Mutating an antibody Fv against a Microbacterium DUF222 protein

The target was a DUF222 domain-containing protein from Microbacterium.

Target sequence: MNTTTPGNPDSIVARDHLEDVVDRLADVVDGLLKGHEEVSCMLEFDQAEALAEVLYAGHHADAAARLMHRWVLTEPDWNDDPEQAATARSWLAISVAPSELDDLDG

Starting Fv, numbered sequentially along each chain: VH: QVHLVQSGSELKKPGASVKVSCKASGYSIADLVIKWVRQAPGQGLEWMGWISEEYGEPAYAQGFTGRFVFSLDTSVDTAFLEISSLKTEDTGIYYCATLPGGEMVTILEYYYGMAVWGRGTLVTVSS VL: QSVLTQPPSASGTPGQSVNISCSGSSSNIGENGVYWYQQLPGTAPKLLIYRNDERPSGVPDRFSGSKSDTSASLAISGLRSEDEADYYCATGTDKGFSVLFGGGTKLTVL

Predicted starting complex, target first:
């Protein structure tokens, strides 16, 4: 069995830590934006997308989609720019299981 | 399975009000986006807007921003459409509809999709 | 704002195929997904197609959807008398997450 044995325990711990902090970031972002529409209104598109990209890379596609969704809900002019609109729609078009749309479960 | 049960037909005079109910069963209405669609006699489907517990203020289509009010009572899993100052042109069938979870969906489909429909409530406004 | 244009009527004979078109004014009619609804006489609409070409569970595969840049089509093969109904296309619009309906097509099966 080649486990790619942990030749470097610090490298394995670093990867576990990164996964842990992105998991925590997803929880923080969900909690911060849910019920705090004033915080969502303060984000620019580029900031919202940068957060969504980090969440997506950290295997939280659901949280990334929820983030962009809440941002879009607070920005009535989100579709004024065609390139921005297309990008935002691509985040909203990520397919997720209904249970991963946390708002459905309450 | 989600089911939407709508209240019965209403006969009203101009100037009156009506409140149509749409009760969800098989799912908590707090987890749904409830859409309202009107169909005047012999006409096509007309989008009125949506309401959701989770997603902020109700959204109304142009032309429905005045006398039409959507509301929810999550304690009895019921959505309501209230129409005030009724006019004869308000005559029609009023549907509620939603897209429950159940298969892979997108946020766009959650808003735009209407997989479950109530049977409709006929509102007749005549002098 | 865009309008979805459908022919007001279509017809076919049992066993044949029919296509119902849905033309939009935007460059990508399906950017928010094209939906098709069947409304049998005296009943509520029923979802036939979502996401341009996907069928919900329970919808027979003789119903199919397709799209190009500015138009969409509902194809019904193996026509049956129970397919006589009104058919509506719909698409999502960005503003307010609203839905735009086509005017409807009355399908007669002769």

All structures and binding effects described here came from prediction, and none from measurement.

Candidate 1 carried heavy-chain Asp31Asn and Tyr110Arg. Asp31, in CDR-H1, had grazed target Asp103 and Leu104, while Tyr110, in CDR-H3, had no lasting contact. With both mutations included, the binder was predicted to outbind the starting design, and it became the parent. Asn31 brushed target Asp102, and Arg110 found no steady partner. Removing a negative charge and adding a positive one may have suited the target's acidic tail, though neither mutation was tested alone.

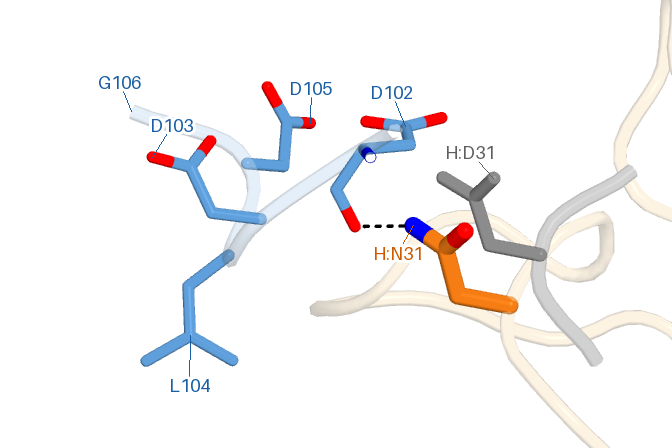
Heavy-chain Asp31Asn beside target Asp102 through Gly106, with the old side chain gray, the new one orange and target residues blue. In every panel, a dashed line is a polar contact in that particular model; only those that persist from model to model count as bonds in the text.

Candidate 2 combined heavy-chain Glu54Asp with light-chain Glu31Ile. Glu54, in CDR-H2, had skimmed target Arg70 and Ser99, and Glu31, in CDR-L1, had formed a salt bridge with target Arg89. As a variant of the parent, this was a far weaker predicted binder. In a shifted pose, Asp54 paired with target Lys34, Ile31 met Arg89 without a balancing charge, and heavy-chain Leu108 lost its backbone hydrogen bond to target Leu92. The rearrangement may have cost more than the new charge pair supplied.

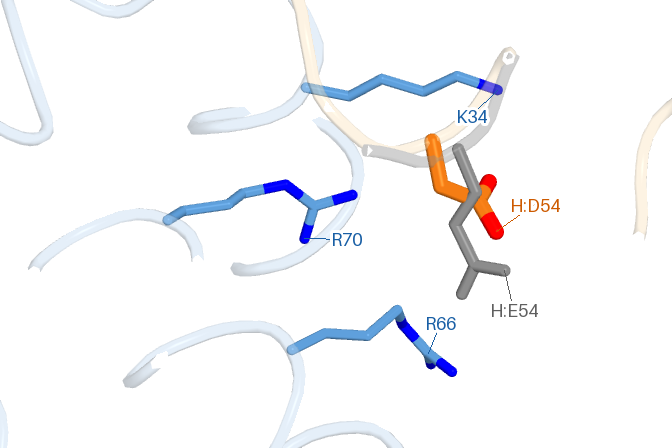
Heavy-chain Glu54Asp near target Lys34, Arg66 and Arg70, with the old binder laid onto the new pose.

Candidate 3 paired heavy-chain Leu108Val with light-chain Glu31Pro. Leu108 had rested against target Leu92 and Ala93, and Glu31 against target Arg89. Benchmarked against the parent, the variant ranked far lower for predicted binding. The shorter Val108 kept Leu92 packing but lost Ala93 and its backbone hydrogen bond, and Pro31 could not form the salt bridge. Both new residues restrict the backbone, which may have contributed to the accompanying shift in pose.

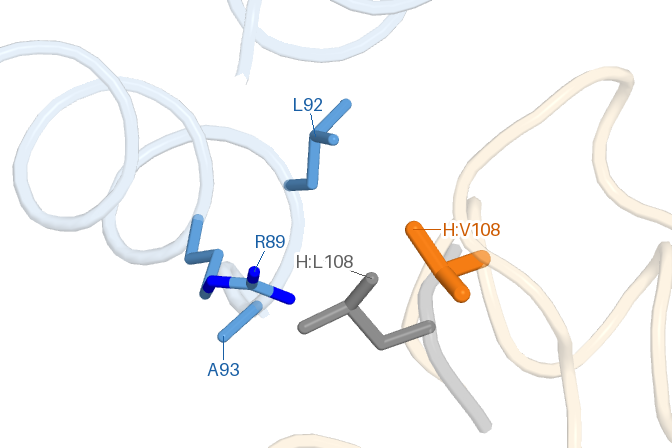
Heavy-chain Leu108Val with target Arg89, Leu92 and Ala93.

Candidate 4 introduced heavy-chain Ile107Lys and Tyr111Asn in CDR-H3. Ile107 had nestled among target Ala65, His69 and Leu92, and Tyr111 had leaned on and hydrogen-bonded to His69. All told, the variant was predicted to bind much more weakly. Lys107 reached target Asp62 but lay close to the positive Arg66, while Asn111 kept the hydrogen bond without the packing. The pose moved, and losing nonpolar cover over His69 was a plausible cause of the decline.

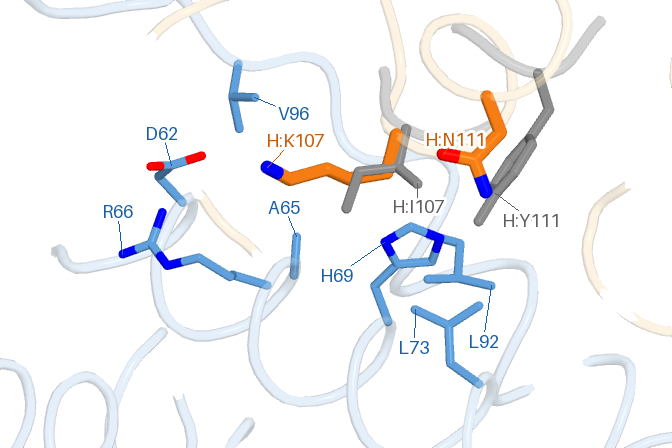
Heavy-chain Ile107Lys and Tyr111Asn among target Asp62, Ala65, Arg66, His69 and Leu92.

Candidate 5 carried heavy-chain Met104Ser and Tyr111Phe, at positions that had contacted target Ser95 and His69, respectively. The double change hurt predicted binding. Ser104 only skimmed target Ser95 through Pro98, and Phe111 stayed against His69 without a hydrogen bond. The pose shifted, and heavy-chain Ile107 and Leu108 lost their backbone bonds to target Leu92. A polar group at position 111 may have mattered, but the two mutations could not be separated.

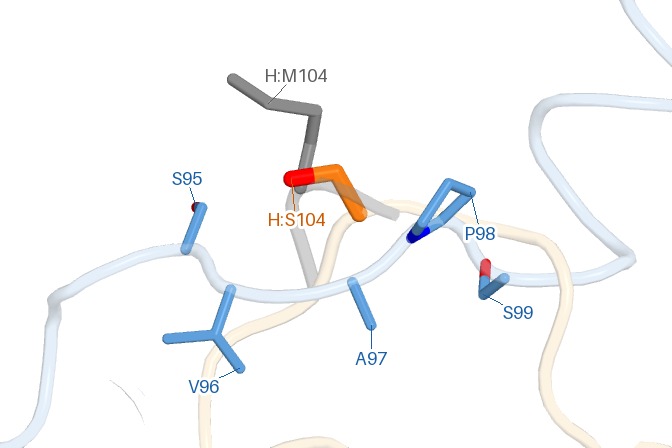
Heavy-chain Met104Ser alongside target Ser95 through Ser99.

Candidate 6 combined heavy-chain Tyr111His, again opposite target His69, with light-chain Lys95Asn in CDR-L3, where the lysine had just reached target Asn79. The computed verdict was essentially unchanged binding, and the parent was retained. His111 lay against His69 without a hydrogen bond, and Asn95 brushed target Val72 and Trp78. A polar ring may have been an adequate substitute for tyrosine. However, the pose moved and the backbone bonds to target Leu92 disappeared again, so the contacts did not fully explain the tie.

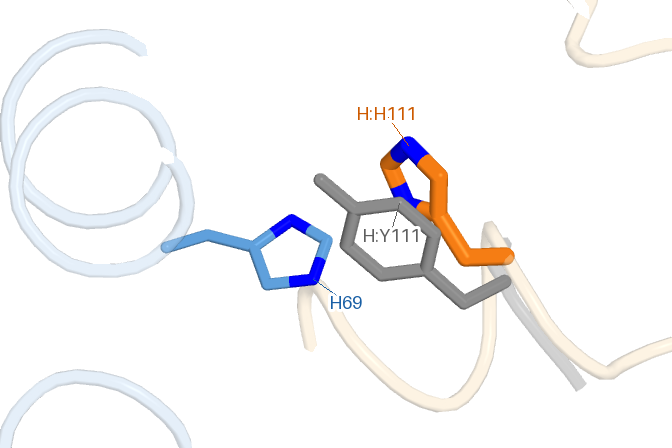
Heavy-chain Tyr111His at target His69, with the old binder laid onto the new pose.

Candidate 7 introduced heavy-chain Met104Glu and Thr106Ser. Met104 had rested on target Ser95, and Thr106 on target Ala93 and Ile94. As long as both were included, the binder was expected to outbind the parent, and it became the new parent. Glu104 lightly touched target Ser95 through Ala97, while Ser106 kept Ala93. With packing reduced, the contacts offered no clear reason for the gain.

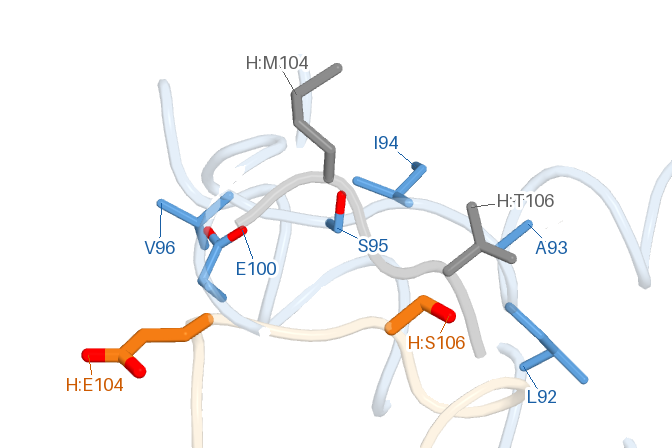
Heavy-chain Thr106Ser and Met104Glu with target Leu92 through Val96 and Glu100.

Candidate 8 paired heavy-chain Val105Ile with light-chain Glu31Ile. Val105 had grazed target Ile94 and Ser95, and Glu31 had held its salt bridge to target Arg89. This variant was modelled as about as effective a binder as the parent, and was not carried forward. Ile105 made a backbone hydrogen bond with target Val96, while Ile31 retained only packing against Arg89. A gain and a loss may have cancelled, or both may have been small.

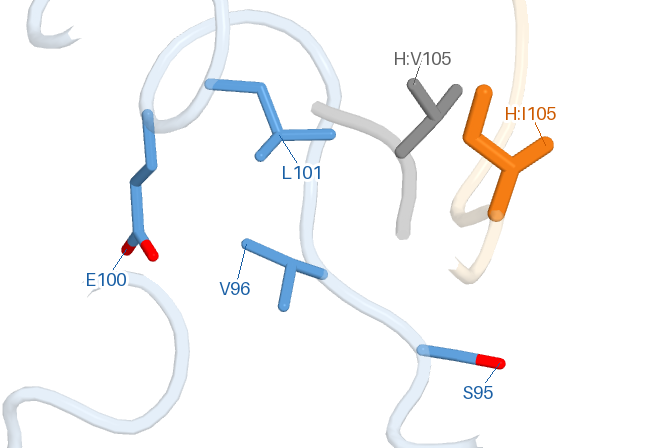
Heavy-chain Val105Ile near target Ser95, Val96, Glu100 and Leu101.

Candidate 9 carried heavy-chain Leu99Pro and light-chain Asn32Asp. Leu99, at the base of CDR-H3, had sat against target Leu101, and Asn32 had brushed target Arg89. Set against the parent, the variant ranked far lower for predicted binding. Asp32 gained a salt bridge with Arg89, but Pro99 lost touch with the target and the pose changed. Proline may have reshaped the loop as well as removing a hydrophobic contact.

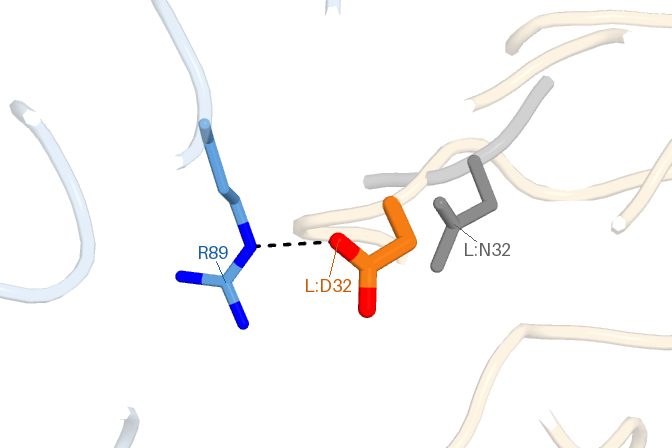
Light-chain Asn32Asp beside target Arg89.

Candidate 10 altered CDR-L3 with light-chain Asp94Leu, Lys95Leu and Phe97Tyr. On the target, Asp94 had contacted Trp78, hydrogen-bonded to Asn79 and paired with Arg89, Lys95 had grazed Asn79, and Phe97 had covered Val72, Trp78 and Leu92. Overall, the variant was predicted to bind far more weakly. In the new pose, Leu94 occupied the patch Phe97 had covered, Leu95 skimmed Trp78, and Tyr97 hydrogen-bonded to the target Leu73 backbone. The new hydrophobic contacts apparently could not replace the original arrangement of acid and ring.

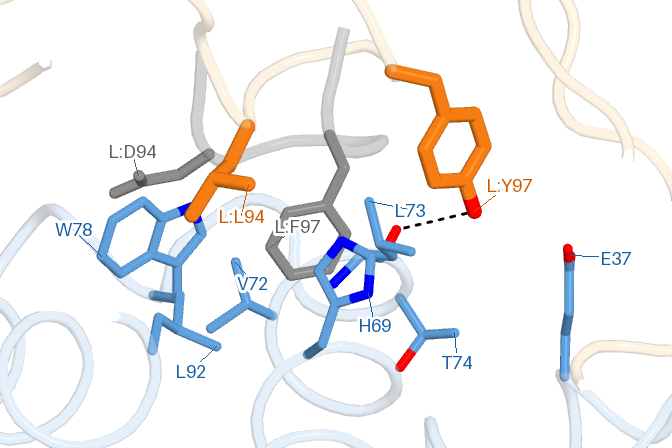
Light-chain Asp94Leu and Phe97Tyr near target Val72, Leu73, Trp78 and Leu92, with the old binder laid onto the new pose.

Candidate 11 combined heavy-chain Glu104Asp and Tyr111Phe. Glu104 had lain loosely along target Ser95 through Ala97, and Tyr111 had bonded to target His69. The change hurt predicted binding severely. No reliable pose emerged, so new contacts could not be assigned. Loss of the tyrosine hydroxyl was a possible cause, as in candidate 5, but the shorter acid could also have contributed.

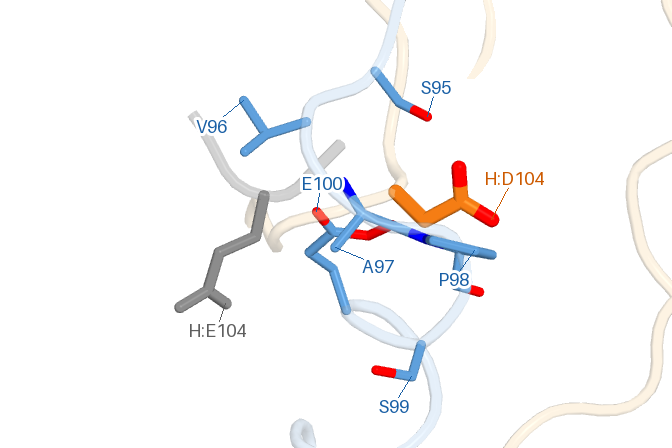
Heavy-chain Glu104Asp along target Ser95 through Glu100, with the variant laid onto the earlier design's pose.

Candidate 12 paired heavy-chain Tyr111Phe, facing target His69, with light-chain Arg55Lys in CDR-L2, where the arginine had made no persistent contact. The verdict was sharply reduced predicted binding. Again the complex could not be modelled with confidence. Since the light-chain mutation was conservative and outside the contact surface, suspicion fell more heavily on Phe111, although it had not been isolated.

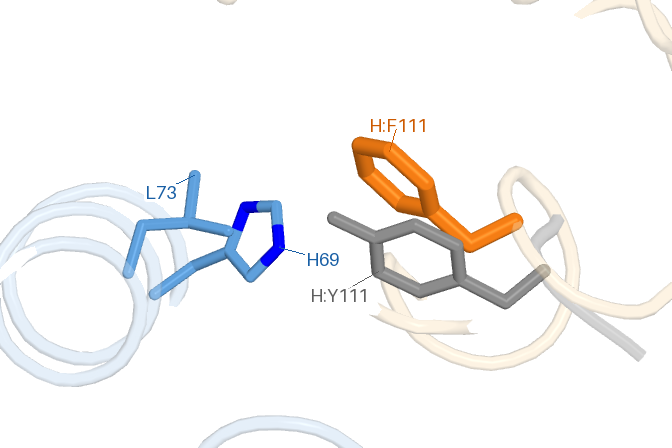
Heavy-chain Tyr111Phe with target His69 and Leu73.

Candidate 13 carried heavy-chain Val105Ser and light-chain Asp94Gln. Val105 had lightly touched target Ile94 and Ser95, while Asp94 had engaged target Trp78, Asn79 and Arg89. With these mutations present, the binder was expected to underperform the parent by a wide margin. Ser105 gained a backbone bond to target Val96 and contact with Pro98. Gln94 hydrogen-bonded to Arg89 but left Trp78 and Asn79 as the pose shifted, suggesting that a longer, neutral amide was a poor substitute for aspartate.

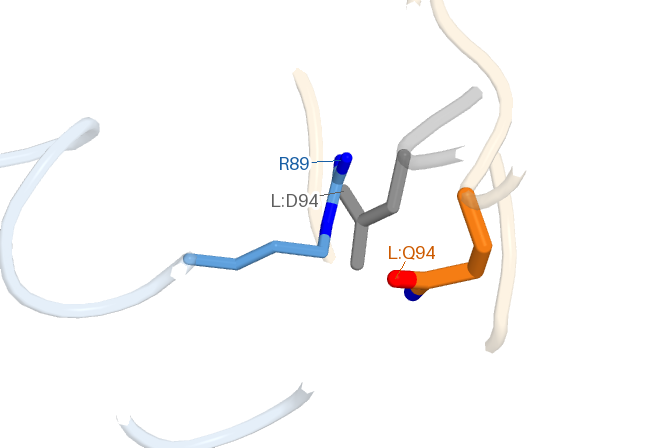
Light-chain Asp94Gln at target Arg89, with the old binder laid onto the new pose.

Candidate 14 introduced heavy-chain Glu103Asp and Leu108Thr with light-chain Asp94His. Glu103 had touched target Val96 and lain near the like-charged Asp62, Leu108 had covered target Leu92 and Ala93, and Asp94 had paired with target Arg89. As a variant of the parent, it was a much weaker predicted binder. Its pose was too uncertain to interpret. Losing both a hydrophobic side chain and an acid facing the same target helix was a plausible explanation.

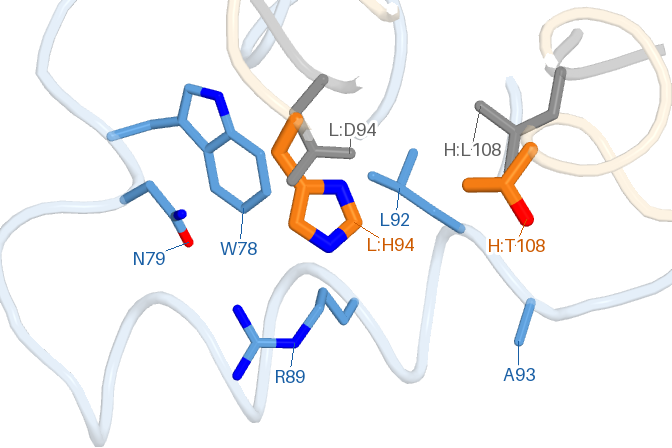
Light-chain Asp94His and heavy-chain Leu108Thr with target Trp78, Asn79, Arg89, Leu92 and Ala93.

Candidate 15 combined heavy-chain Glu54Asp and Val105Ile with light-chain Gly33Asp. Neither Glu54 nor Gly33 had a stable contact in the parent, and Val105 had only grazed target Ile94 and Ser95. Benchmarked against the parent, the variant ranked higher for predicted binding and replaced it. Ile105 made the backbone bond with target Val96 and rested on Pro98, and a shift in pose brought heavy-chain Tyr27 and Asn31 against target Asp102. Asp33 had no steady partner, and Asp54 sat near the like-charged target Asp103. Closer engagement of the target's tail probably outweighed that repulsion, but no single mutation could be credited.

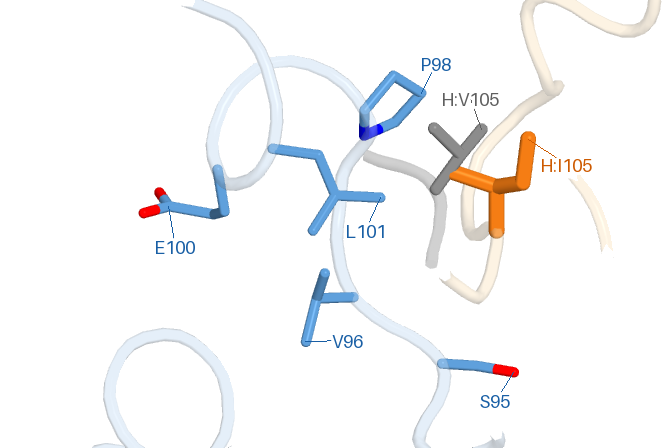
Heavy-chain Val105Ile with target Ser95, Val96, Pro98, Glu100 and Leu101.

Candidate 16 paired heavy-chain Leu108Trp with light-chain Glu31Ile. Leu108 had fitted against target Arg89, Leu92 and Ala93, and Glu31 had formed a salt bridge with the same arginine. All told, the variant bound far more weakly in the prediction. Trp108 kept those neighbors but exchanged the backbone bond with Leu92 for a bond to the Arg89 backbone, and Ile31 gave up the salt bridge. Heavy-chain Tyr27 and Asn31 came away from target Asp102. The bulky ring may have displaced the binder, compounding the lost charge.

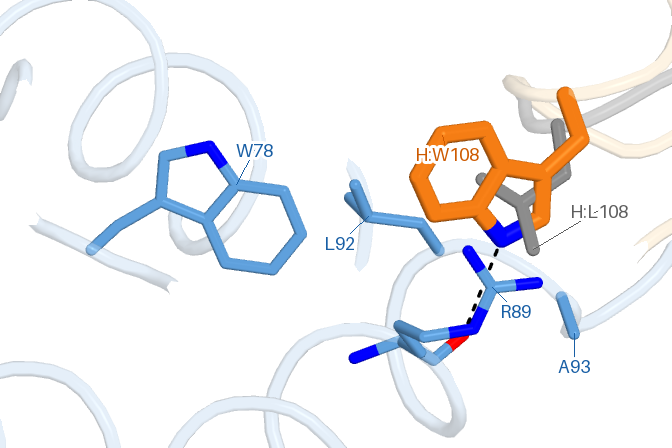
Heavy-chain Leu108Trp among target Trp78, Arg89, Leu92 and Ala93.

Candidate 17 carried heavy-chain Tyr27His and Glu103Tyr with light-chain Phe97Ala. Tyr27 had hydrogen-bonded to target Asp102, Glu103 had skimmed target Val96 through Pro98, and Phe97 had covered target Val72, Trp78 and Leu92. The triple change greatly hurt predicted binding. Tyr103 gained a backbone bond with Pro98, but His27 lost contact and Ala97 moved to target Leu73 in an altered pose. Uncovering the hydrophobic patch and releasing Asp102 likely outweighed the gain.

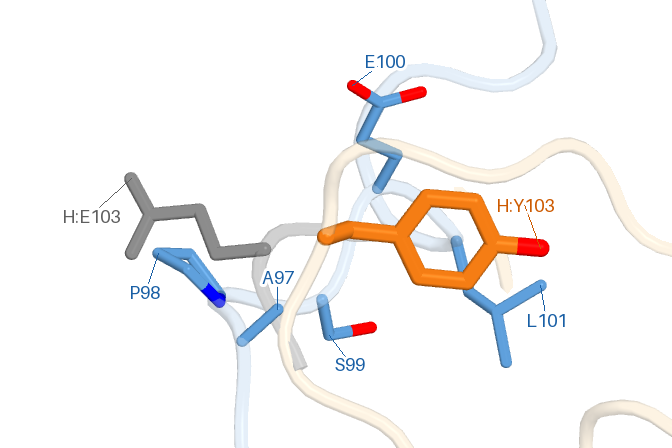
Heavy-chain Glu103Tyr alongside target Ala97 through Leu101.

The best design overall was candidate 15, which had a confidently modelled interface and was predicted to bind far better than the start. It carried heavy-chain Asp31Asn, Glu54Asp, Met104Glu, Val105Ile, Thr106Ser and Tyr110Arg, together with light-chain Gly33Asp.

Final Fv: VH: QVHLVQSGSELKKPGASVKVSCKASGYSIANLVIKWVRQAPGQGLEWMGWISEDYGEPAYAQGFTGRFVFSLDTSVDTAFLEISSLKTEDTGIYYCATLPGGEEISILERYYGMAVWGRGTLVTVSS VL: QSVLTQPPSASGTPGQSVNISCSGSSSNIGENDVYWYQQLPGTAPKLLIYRNDERPSGVPDRFSGSKSDTSASLAISGLRSEDEADYYCATGTDKGFSVLFGGGTKLTVL

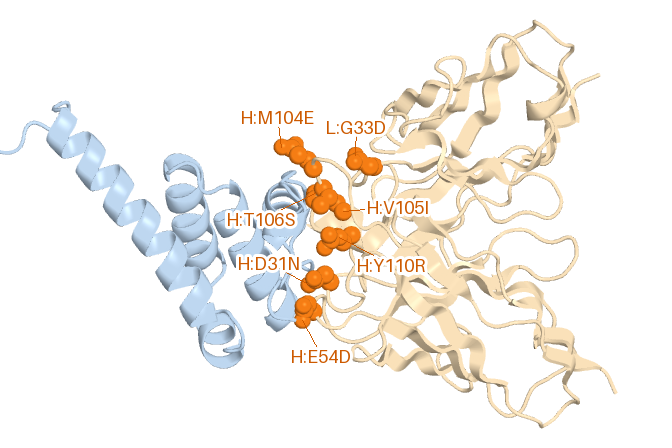
The whole final complex, with the target pale blue, the binder pale orange and side chains that differ from the start as orange spheres.

The predictions favored an interface built around CDR-H3. Medium-sized aliphatic side chains, heavy-chain Ile107 and Leu108, suited the target helices around His69 and Leu92, while heavy-chain Ile105 paired its backbone with target Val96. Heavy-chain position 111 did best with a ring bearing a polar group, tyrosine or possibly histidine, against His69. At the acidic tail, neutral hydrogen-bond donors and a positive charge were favored: heavy-chain Tyr27, Asn31 and Arg110 all met target Asp102 in the final model, the arginine through a salt bridge.

On the light chain, the predictions favored Phe97 over target Val72, Trp78 and Leu92, and the short acid Asp94 between target Asn79 and Arg89. Light-chain Glu31 also paired with Arg89, though its loss was tolerated once. The changes to avoid, all judged in combination with others, were proline at heavy-chain 99, lysine at 107, smaller or much bulkier residues at 108, phenylalanine or asparagine at 111, and replacement of light-chain Asp94 or Phe97. New salt bridges or hydrogen bonds did not rescue predicted binding in candidates carrying those changes.